# Tuning a nanobody against a YdaT family toxin

The starting design is a 123-residue nanobody set against a mostly helical surface of a toxin YdaT family protein from *Serratia fonticola*. All structures and binding outcomes here come from computation, and none has been measured.

Target sequence: MEFKHEELCAELEGWAAKAGWKLVTEKITAQHVARGGVLLKSLGGVTNADEFDRTLGYNKLFIQRSFREDSAVYRNKAKLLADAVLSALPAESREKLINPKSVNYLAAMAIRDFSVAITAVLLGCGDAAQKLNRVTDAVHALIPITQQLIS

Starting nanobody: QVQLQESGGGLVQPGGSLRLSCAASGDITSDTDFGWYRQAPGHQRELVAVKTGESYSGYTESVKGRFTISRDNARKMVYLQMNSLKPEDTAVYYCNAEVYSGSFWDARADDYWGQGTQVTVSS

Predicted structure:
């Protein structure tokens, strides 16, 4: 399965927004170094706290520029990091990129959207209708997959 | 700050070789990364080769196996050895330095560019 660069960028930024760039940078660095990569600096040999923080800052900015700058320069750097990013991503994000129309992925999203929407209804949240619309969208995404049993 | 001066460009026949040099001066650190980029008329500047630290050399696919980037820290020089040159390699070649500074929360990178050196590959 293949995915577009823009889809990988979106999953990376969504992950960083939820988990914070410190964790994201650490996990991507670990994957890159484990794959023999040297674009990002290893954190494992660093014993000085200031040096660790500086190294993490270097790696963070390298990753951010590689995936945020819209030019051939940074697109090529992002290609060199892509496998490490994909491996470091949460499993749900990785599944979305590799198998975006799989029954398992779509069903998991529908279950999550339903749980969130019902909670919003029970609590009387002002955005409950919006959350219910997401459930409707999730169900609509699943229907074609059940119908593909008949070509 | 950082100043970069390229040299070694010129006119060469297909299949020929050239060696580009980039003399760096100023506030170069161990966190400084170097690269070679090229720009043909009407096109965006594109990555050719990157030298991250002492051990990693990365190349765009079209030059892999033909071009070699190297770094001499003692002389503050960066080189691009270009072999098996093709007409599509014709461009102005720029040396780049990315100088990283700061800590995690205030990290920044500053880009420095040379003026470029023309490489022309024609029969």
């Amino acid at each position: 399965m293949e995915f577009k660069h823009e889809e990988l960028c979106a999953e990376l930024e969504g992950w960083a927004a939820k988990a914070g760039w410190k964790l994201v940078t650490e996990k991507i660095t670990a994957q890159h170094v484990a794959r023999g990569g040297v674009l990002l600096k290893s954190l494992g040999g660093v014993t000085n706290a200031d040096e660790f923080d500086r190294t993490l800052g270097y790696n963070k900015l390298f990753i951010q520029r590689s995936f945020r700058e819209d030019s051939a320069v940074y697109r090529n750097k992002a290609k060199l990091l892509a496998d490490a990013v994909l491996s470091a991503l949460p499993a749900e994000s990785r599944e979305k990129l590799i198998n975006p129309k799989s029954v398992n992925y779509l069903a998991a999203m529908a279950i999550r959207d339903f749980s969130v929407a019902i909670t919003a209804v029970l609590l009387g949240c002002g955005d409950a209708a919006q959350k219910l619309n997401r459930v409707t969208d999730a169900v609509h995404a699943l229907i074609p997959i059940t119908q593909q049993l008949i070509s | 700050q950082v100043q970069l001066q390229e040299s070694g460009g010129g006119l060469v026949q297909p299949g020929g070789s050239l060696r580009l040099s980039c003399a760096a001066s100023g506030d170069i650190t161990s966190d400084t990364d170097f690269g070679w980029y090229r720009q043909a008329p009407g096109h965006q500047r594109e990555l050719v080769a990157v030298k991250t630290g002492e051990s990693y050399s990365g190349y765009t696919e079209s030059v892999k196996g033909r071009f070699t980037i190297s770094r001499d820290n003692a002389r503050k020089m960066v080189y691009l050895q270009m072999n098996s040159l093709k007409p599509e390699d014709t461009a102005v070649y720029y040396c780049n330095a990315e100088v990283y500074s700061g800590s995690f929360w205030d990290a920044r990178a500053d880009d420095y560019w040379g003026q470029g050196t023309q490489v022309t590959v024609s029969s």

Numbering runs sequentially along each chain, not by an antibody scheme.

CDR3 supplies most of the interface. Its Phe104 nestles among target Trp21, Lys22, Leu56, Gly57 and Lys60, while its Tyr100 rests on target Tyr58, Leu61 and Phe62. Binder Glu98 and Asp111 face a basic patch formed by target Arg65 and Lys77. CDR1 reaches target Lys41 and Tyr58, CDR2 leans on the target loop at Leu39, and framework Tyr37 meets target Val73.

Each variant changes one binder residue in the template, the best design so far.

## 1. Thr52Pro

Proline replaces a CDR2 threonine that lies against target Leu39. The variant comes out about level in the prediction, so the template stays. Proline keeps the Leu39 contact, and binder Tyr100 gains a hydrogen bond to target Arg65. In this pose, either compact side chain seems adequate.

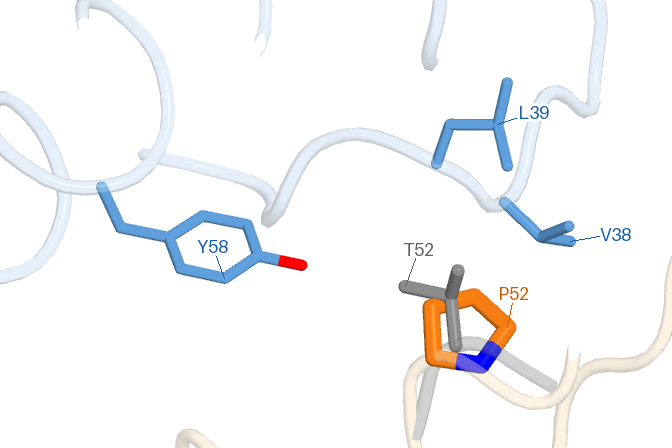
Thr52Pro beside target Val38, Leu39 and Tyr58, with the old side chain gray, the new one orange and target residues blue. Each close-up shows one of several predicted models, with close polar atoms joined by dashes; only those that persist from model to model count as bonds in the text.

## 2. Gly102Asp

Gly102 in CDR3, which only grazes target Arg54, becomes aspartate. This underperforms badly in silico and is dropped. No reliable pose emerges, so the cause is uncertain. An acid near arginine looks attractive, but the loop may need glycine's small size or unusual backbone angles.

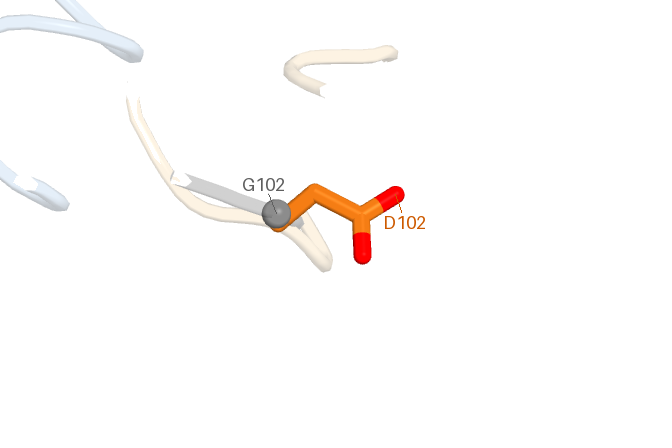
Gly102Asp, with no target residue near enough to draw.

## 3. Asp111Ser

Asp111 in CDR3 forms a salt bridge with target Arg65. With serine there, the variant comes out behind in the prediction and is set aside. Serine makes no lasting contact with the target, and losing the charge pair is the likely cost.

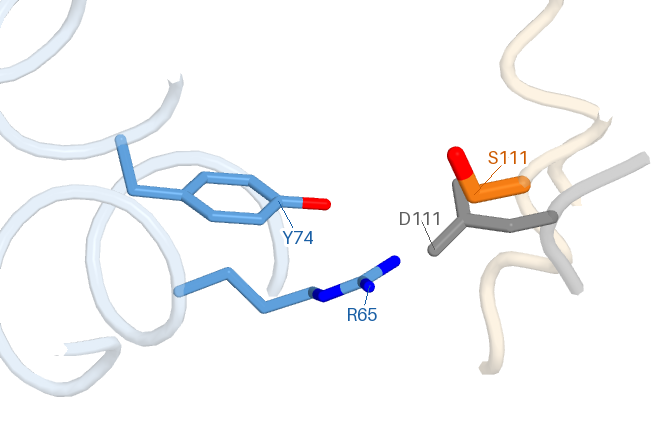
Asp111Ser with target Arg65 and Tyr74.

## 4. Arg108Pro

This change puts proline at CDR3 Arg108, which just brushes target Leu61. The prediction places it far behind the template, without a trustworthy pose. Since the arginine contributes little direct contact, proline's constrained backbone and missing amide hydrogen may be distorting the loop.

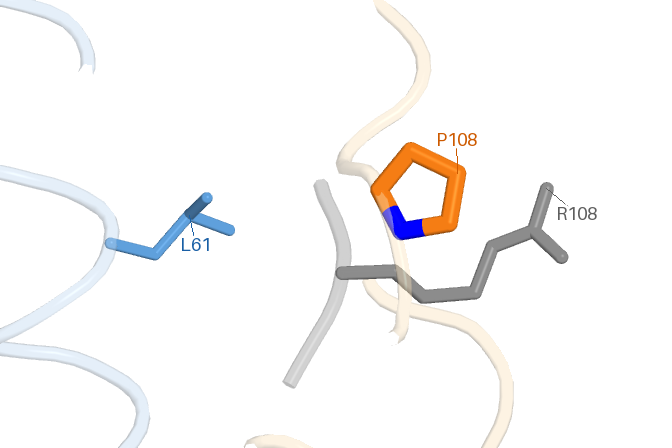
Arg108Pro beside target Leu61.

## 5. Ser103Lys

Ser103 in CDR3 hydrogen-bonds to target Asp53 and is exchanged for lysine. The variant underperforms in silico, and serine stays. Its placement is too uncertain to read contacts from. Lysine could pair with an aspartate in principle, but it may be too long to stand in for a close hydroxyl.

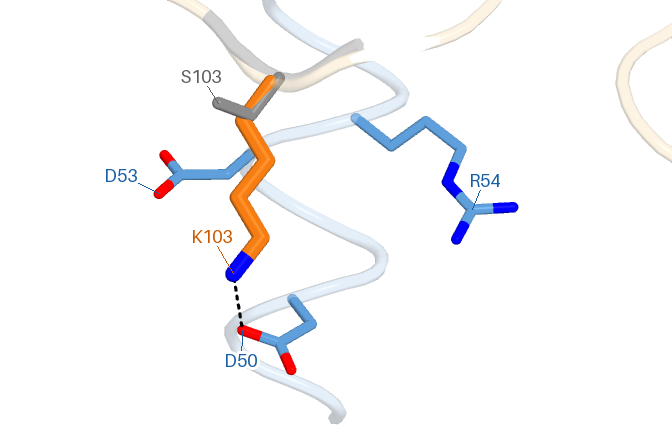
Ser103Lys with target Asp50, Asp53 and Arg54.

## 6. Ala109Leu

Leucine takes the place of CDR3 Ala109, which sits against target Arg65. It comes out behind in the prediction and is not kept. The complex has no dependable pose, though one plausible reading is that the space beside Arg65 holds little more than a methyl group.

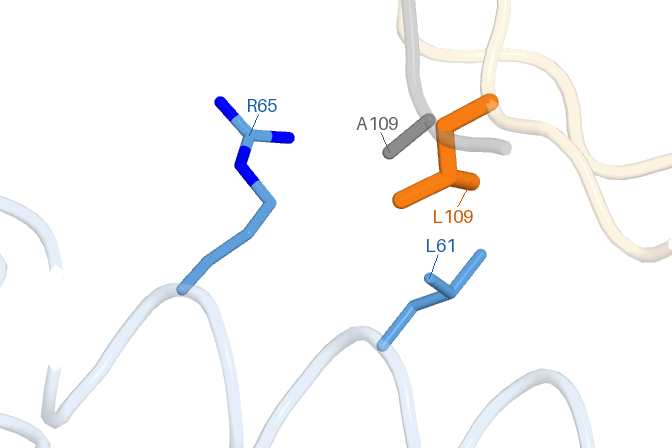
Ala109Leu with target Leu61 and Arg65.

## 7. Ala107Val

Ala107 in CDR3, resting on target Gly57 and Leu61, becomes valine. In silico this underperforms the template by a wide margin, again without a convincing pose. A glycine on a helix face lets a partner approach closely, so valine's branches may push the loop away.

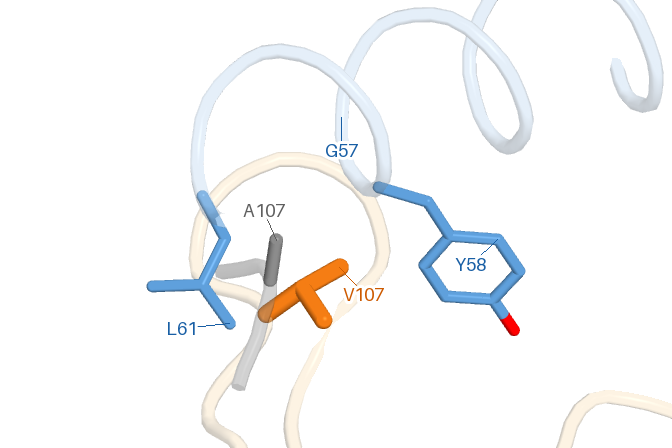
Ala107Val with target Gly57, Tyr58 and Leu61.

## 8. Tyr100Phe

This change removes the hydroxyl from CDR3 Tyr100, whose ring contacts target Tyr58, Leu61 and Phe62. The predicted result is essentially a tie, and tyrosine stays. Phenylalanine still meets Tyr58 and Leu61, though not Phe62, suggesting that the ring does most of the work.

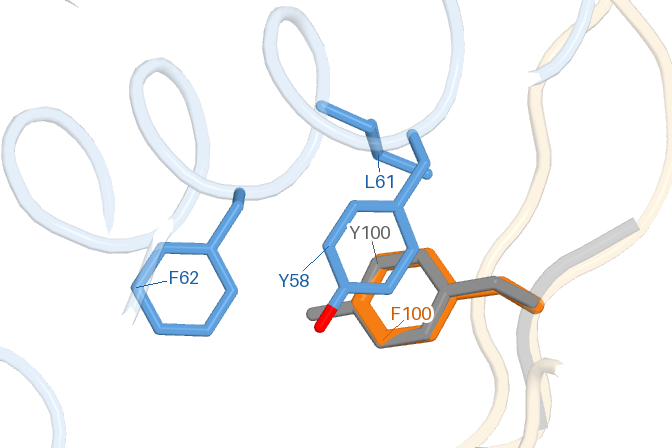
Tyr100Phe with target Tyr58, Leu61 and Phe62.

## 9. Asp111Thr

Threonine now replaces binder Asp111, the salt-bridge partner of target Arg65. The variant falls behind in the prediction and is discarded. Threonine hardly reaches the arginine. Neither small hydroxyl residue substitutes for aspartate, which points to the negative charge as the useful feature.

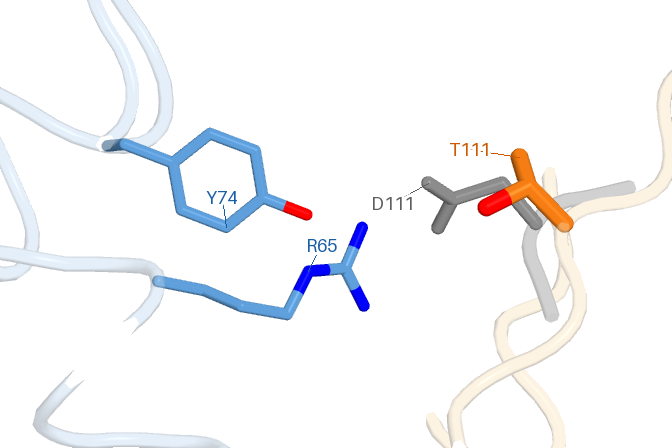
Asp111Thr with target Arg65 and Tyr74.

## 10. Tyr56Met

Tyr56 in CDR2 leans on target Leu39 and is changed to methionine. The variant outperforms the starting design in silico and becomes the template.

Met56 settles against target Val38, and framework Trp113 picks up target Val73. Meanwhile binder Glu98 loses its salt bridge to target Arg65 and its hydrogen bond to target Tyr74. A flexible hydrophobic chain may fit the target loop better than a rigid ring, although the distant shifts suggest that the whole nanobody adjusts its seating.

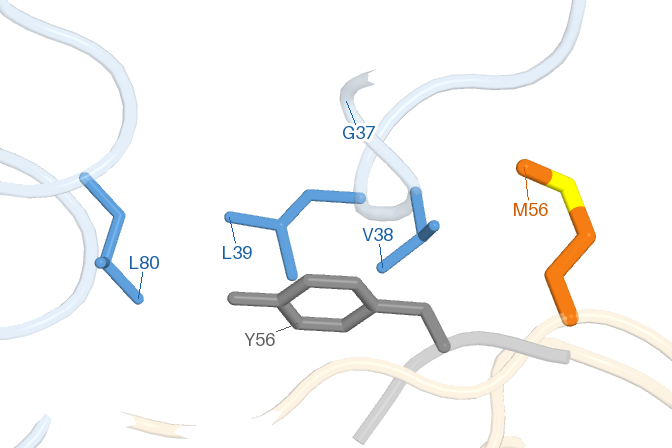
Tyr56Met with target Gly37, Val38, Leu39 and Leu80.

## 11. Thr52Val

In this template, binder Thr52 hydrogen-bonds to the backbone of target Val38 and touches target Lys41. Valine, similar in shape but without the hydroxyl, comes out behind in the prediction, so threonine remains.

Val52 contacts target Leu39, Lys41 and Tyr58, but that packing apparently does not repay the lost hydrogen bond. Proline's earlier tie is compatible with this, since Thr52 makes no such bond in the starting design.

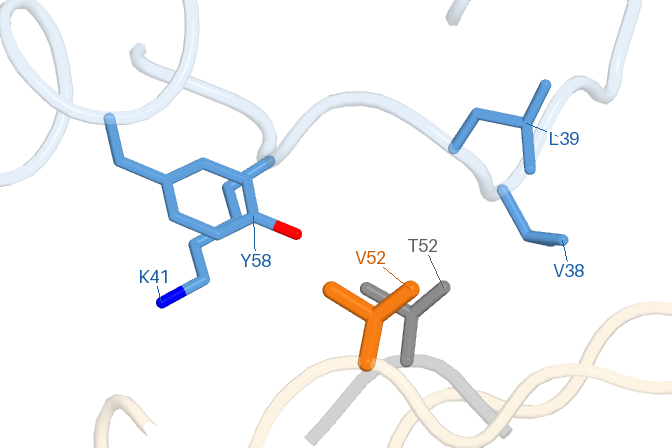
Thr52Val with target Val38, Leu39, Lys41 and Tyr58.

## 12. Asp31Trp

Tryptophan replaces CDR1 Asp31, which forms a salt bridge with target Lys41. The prediction puts this variant ahead, and Trp31 joins Met56 in the template.

The indole lies against target Lys41, Arg54, Thr55 and Tyr58. Lysine and arginine have long aliphatic stems that suit an aromatic face, and covering this broad patch probably yields more than a surface charge pair does.

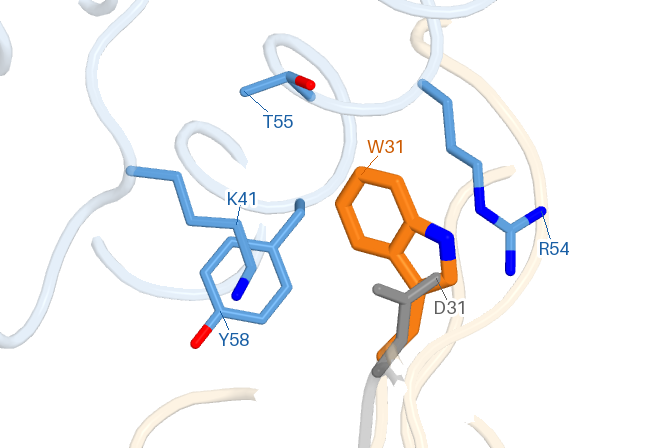
Asp31Trp with target Lys41, Arg54, Thr55 and Tyr58.

## 13. Met56Tyr

Binder Met56, now touching target Val38 and Lys41, reverts to tyrosine. The variant underperforms heavily in silico, and methionine is retained. Tyrosine contacts target Leu39 and Leu80 instead, and binder Tyr100 loses a hydrogen bond to target Arg65. The preference for methionine thus holds with Trp31 present, perhaps because the tyrosine ring seats CDR2 differently.

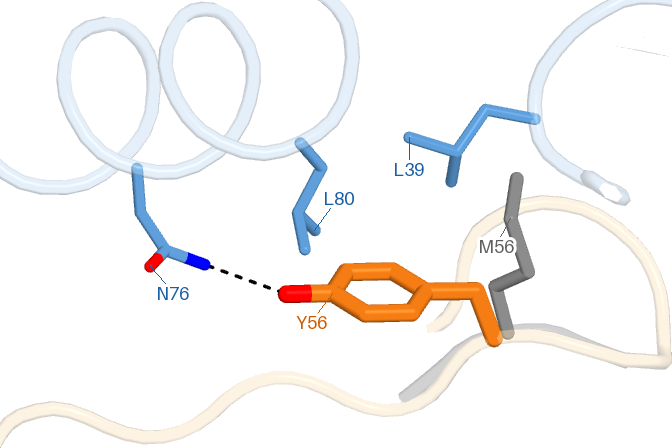
Met56Tyr with target Leu39, Asn76 and Leu80, the old binder overlaid on the new pose.

## 14. Phe104Pro

Proline replaces CDR3 Phe104, which fits among target Trp21, Lys22, Leu56, Gly57 and Lys60 while its backbone hydrogen-bonds to target Asp53 and Lys60. This comes out far behind in the prediction and is rejected.

Pro104 touches only target Asp53 and Arg54. Binder Ser103, Ala107 and Tyr100 lose their links to target Asp53, Gly57 and Arg65, respectively. Binder Trp105 moves onto target Trp21 and Lys22, and binder Glu98 regains target Arg65, but these do not compensate. Proline probably removes both an aromatic anchor and the backbone geometry around it.

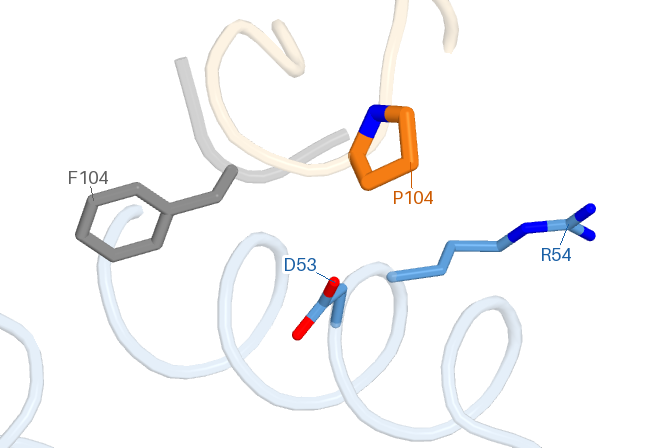
Phe104Pro with target Asp53 and Arg54, the old binder overlaid on the new pose.

## 15. Glu98Tyr

Glu98 in CDR3, salt-bridged to target Lys77, becomes tyrosine. The variant outperforms the template in silico, and the change is carried forward.

Tyr98 lies against target Tyr58 and Phe62, plausibly extending the aromatic cluster around binder Tyr100. Binder Asp33 trades packing on target Tyr58 for a salt bridge to target Lys41. Framework Arg45 reaches target Val73, and the backbone of framework Leu47 hydrogen-bonds to target Asn76. Target Arg65 loses its hydrogen bond with binder Tyr100 and its packing with binder Ala109. The gain may reflect this wider resettling as well as the ring itself.

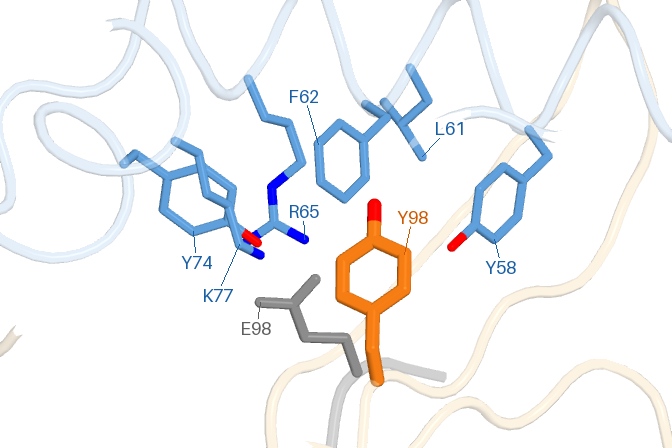
Glu98Tyr with target Tyr58, Leu61, Phe62, Arg65, Tyr74 and Lys77.

## 16. Ser57Thr

Ser57 in CDR2 makes only glancing contact with target Val38. Threonine there leaves the prediction about unchanged, and the template keeps serine. The contact remains marginal, so the extra methyl seems to have little to engage.

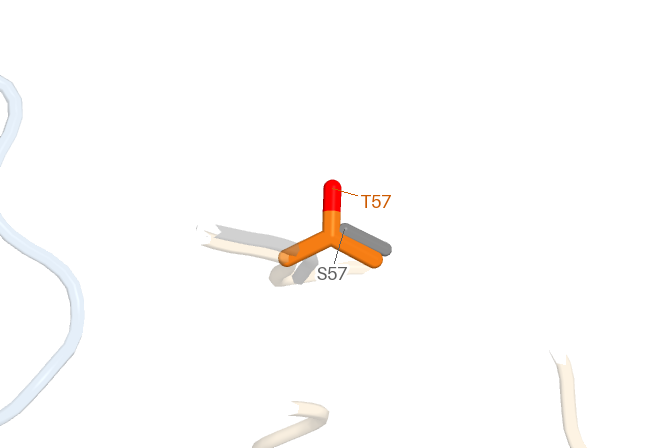
Ser57Thr, with no target residue close enough to show.

## 17. Tyr100Phe

Phenylalanine again replaces binder Tyr100, which now hydrogen-bonds to the backbone of target Arg54 and Tyr58 and rests on target Gly57, Tyr58 and Leu61. The two designs run about even in silico, and tyrosine stays. Phenylalanine preserves the packing without those hydrogen bonds, again suggesting that the hydroxyl adds little.

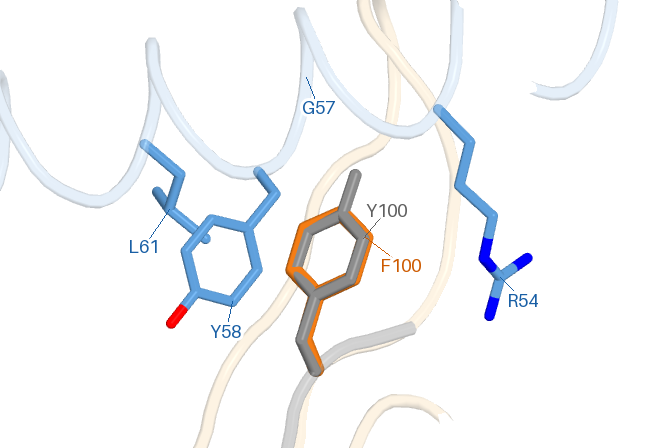
Tyr100Phe with target Arg54, Gly57, Tyr58 and Leu61.

## The resulting design

The best design combines Asp31Trp, Tyr56Met and Glu98Tyr. It comes out far ahead of the start in the prediction, with a confidently modelled interface.

Final sequence: QVQLQESGGGLVQPGGSLRLSCAASGDITSWTDFGWYRQAPGHQRELVAVKTGESMSGYTESVKGRFTISRDNARKMVYLQMNSLKPEDTAVYYCNAYVYSGSFWDARADDYWGQGTQVTVSS

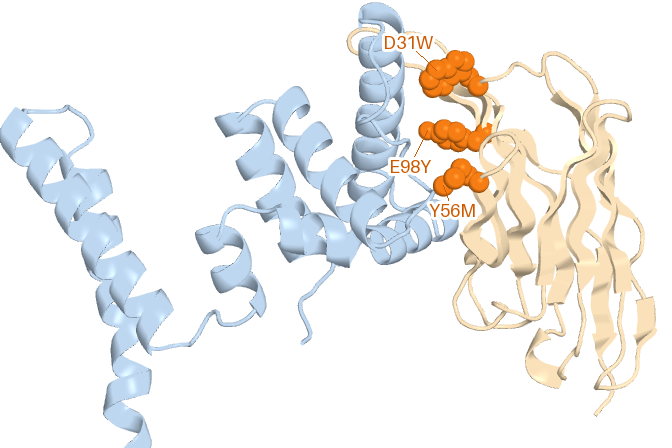
The whole final complex, with the target pale blue, the binder pale orange and the side chains changed from the start as orange spheres.

## What this target wants

The predictions favor aromatic side chains along the target helix from Arg54 to Phe62. Binder Trp31, Tyr98 and either tyrosine or phenylalanine at 100 gather around target Tyr58, while binder Phe104 appears to anchor CDR3 beside target Trp21. At binder position 56, flexible methionine against target Val38 is preferred to tyrosine. Framework contacts around target Val73 complete the modelled interface, though no variant tests them.

Polar contacts differ in their predicted worth. The binder's acids at 31 and 98 are better exchanged for rings, whereas Asp111, facing target Arg65, is favored over serine or threonine. Small hydrogen-bonding residues suit binder position 103, opposite target Asp53, and position 52 when it reaches the backbone of target Val38.

The changes to avoid, by these predictions, cluster in CDR3: larger residues at Gly102, Ser103, Ala107 or Ala109, and proline at 104 or 108. That stretch seems to need both its small side chains and its existing backbone shape to lie close against the helix.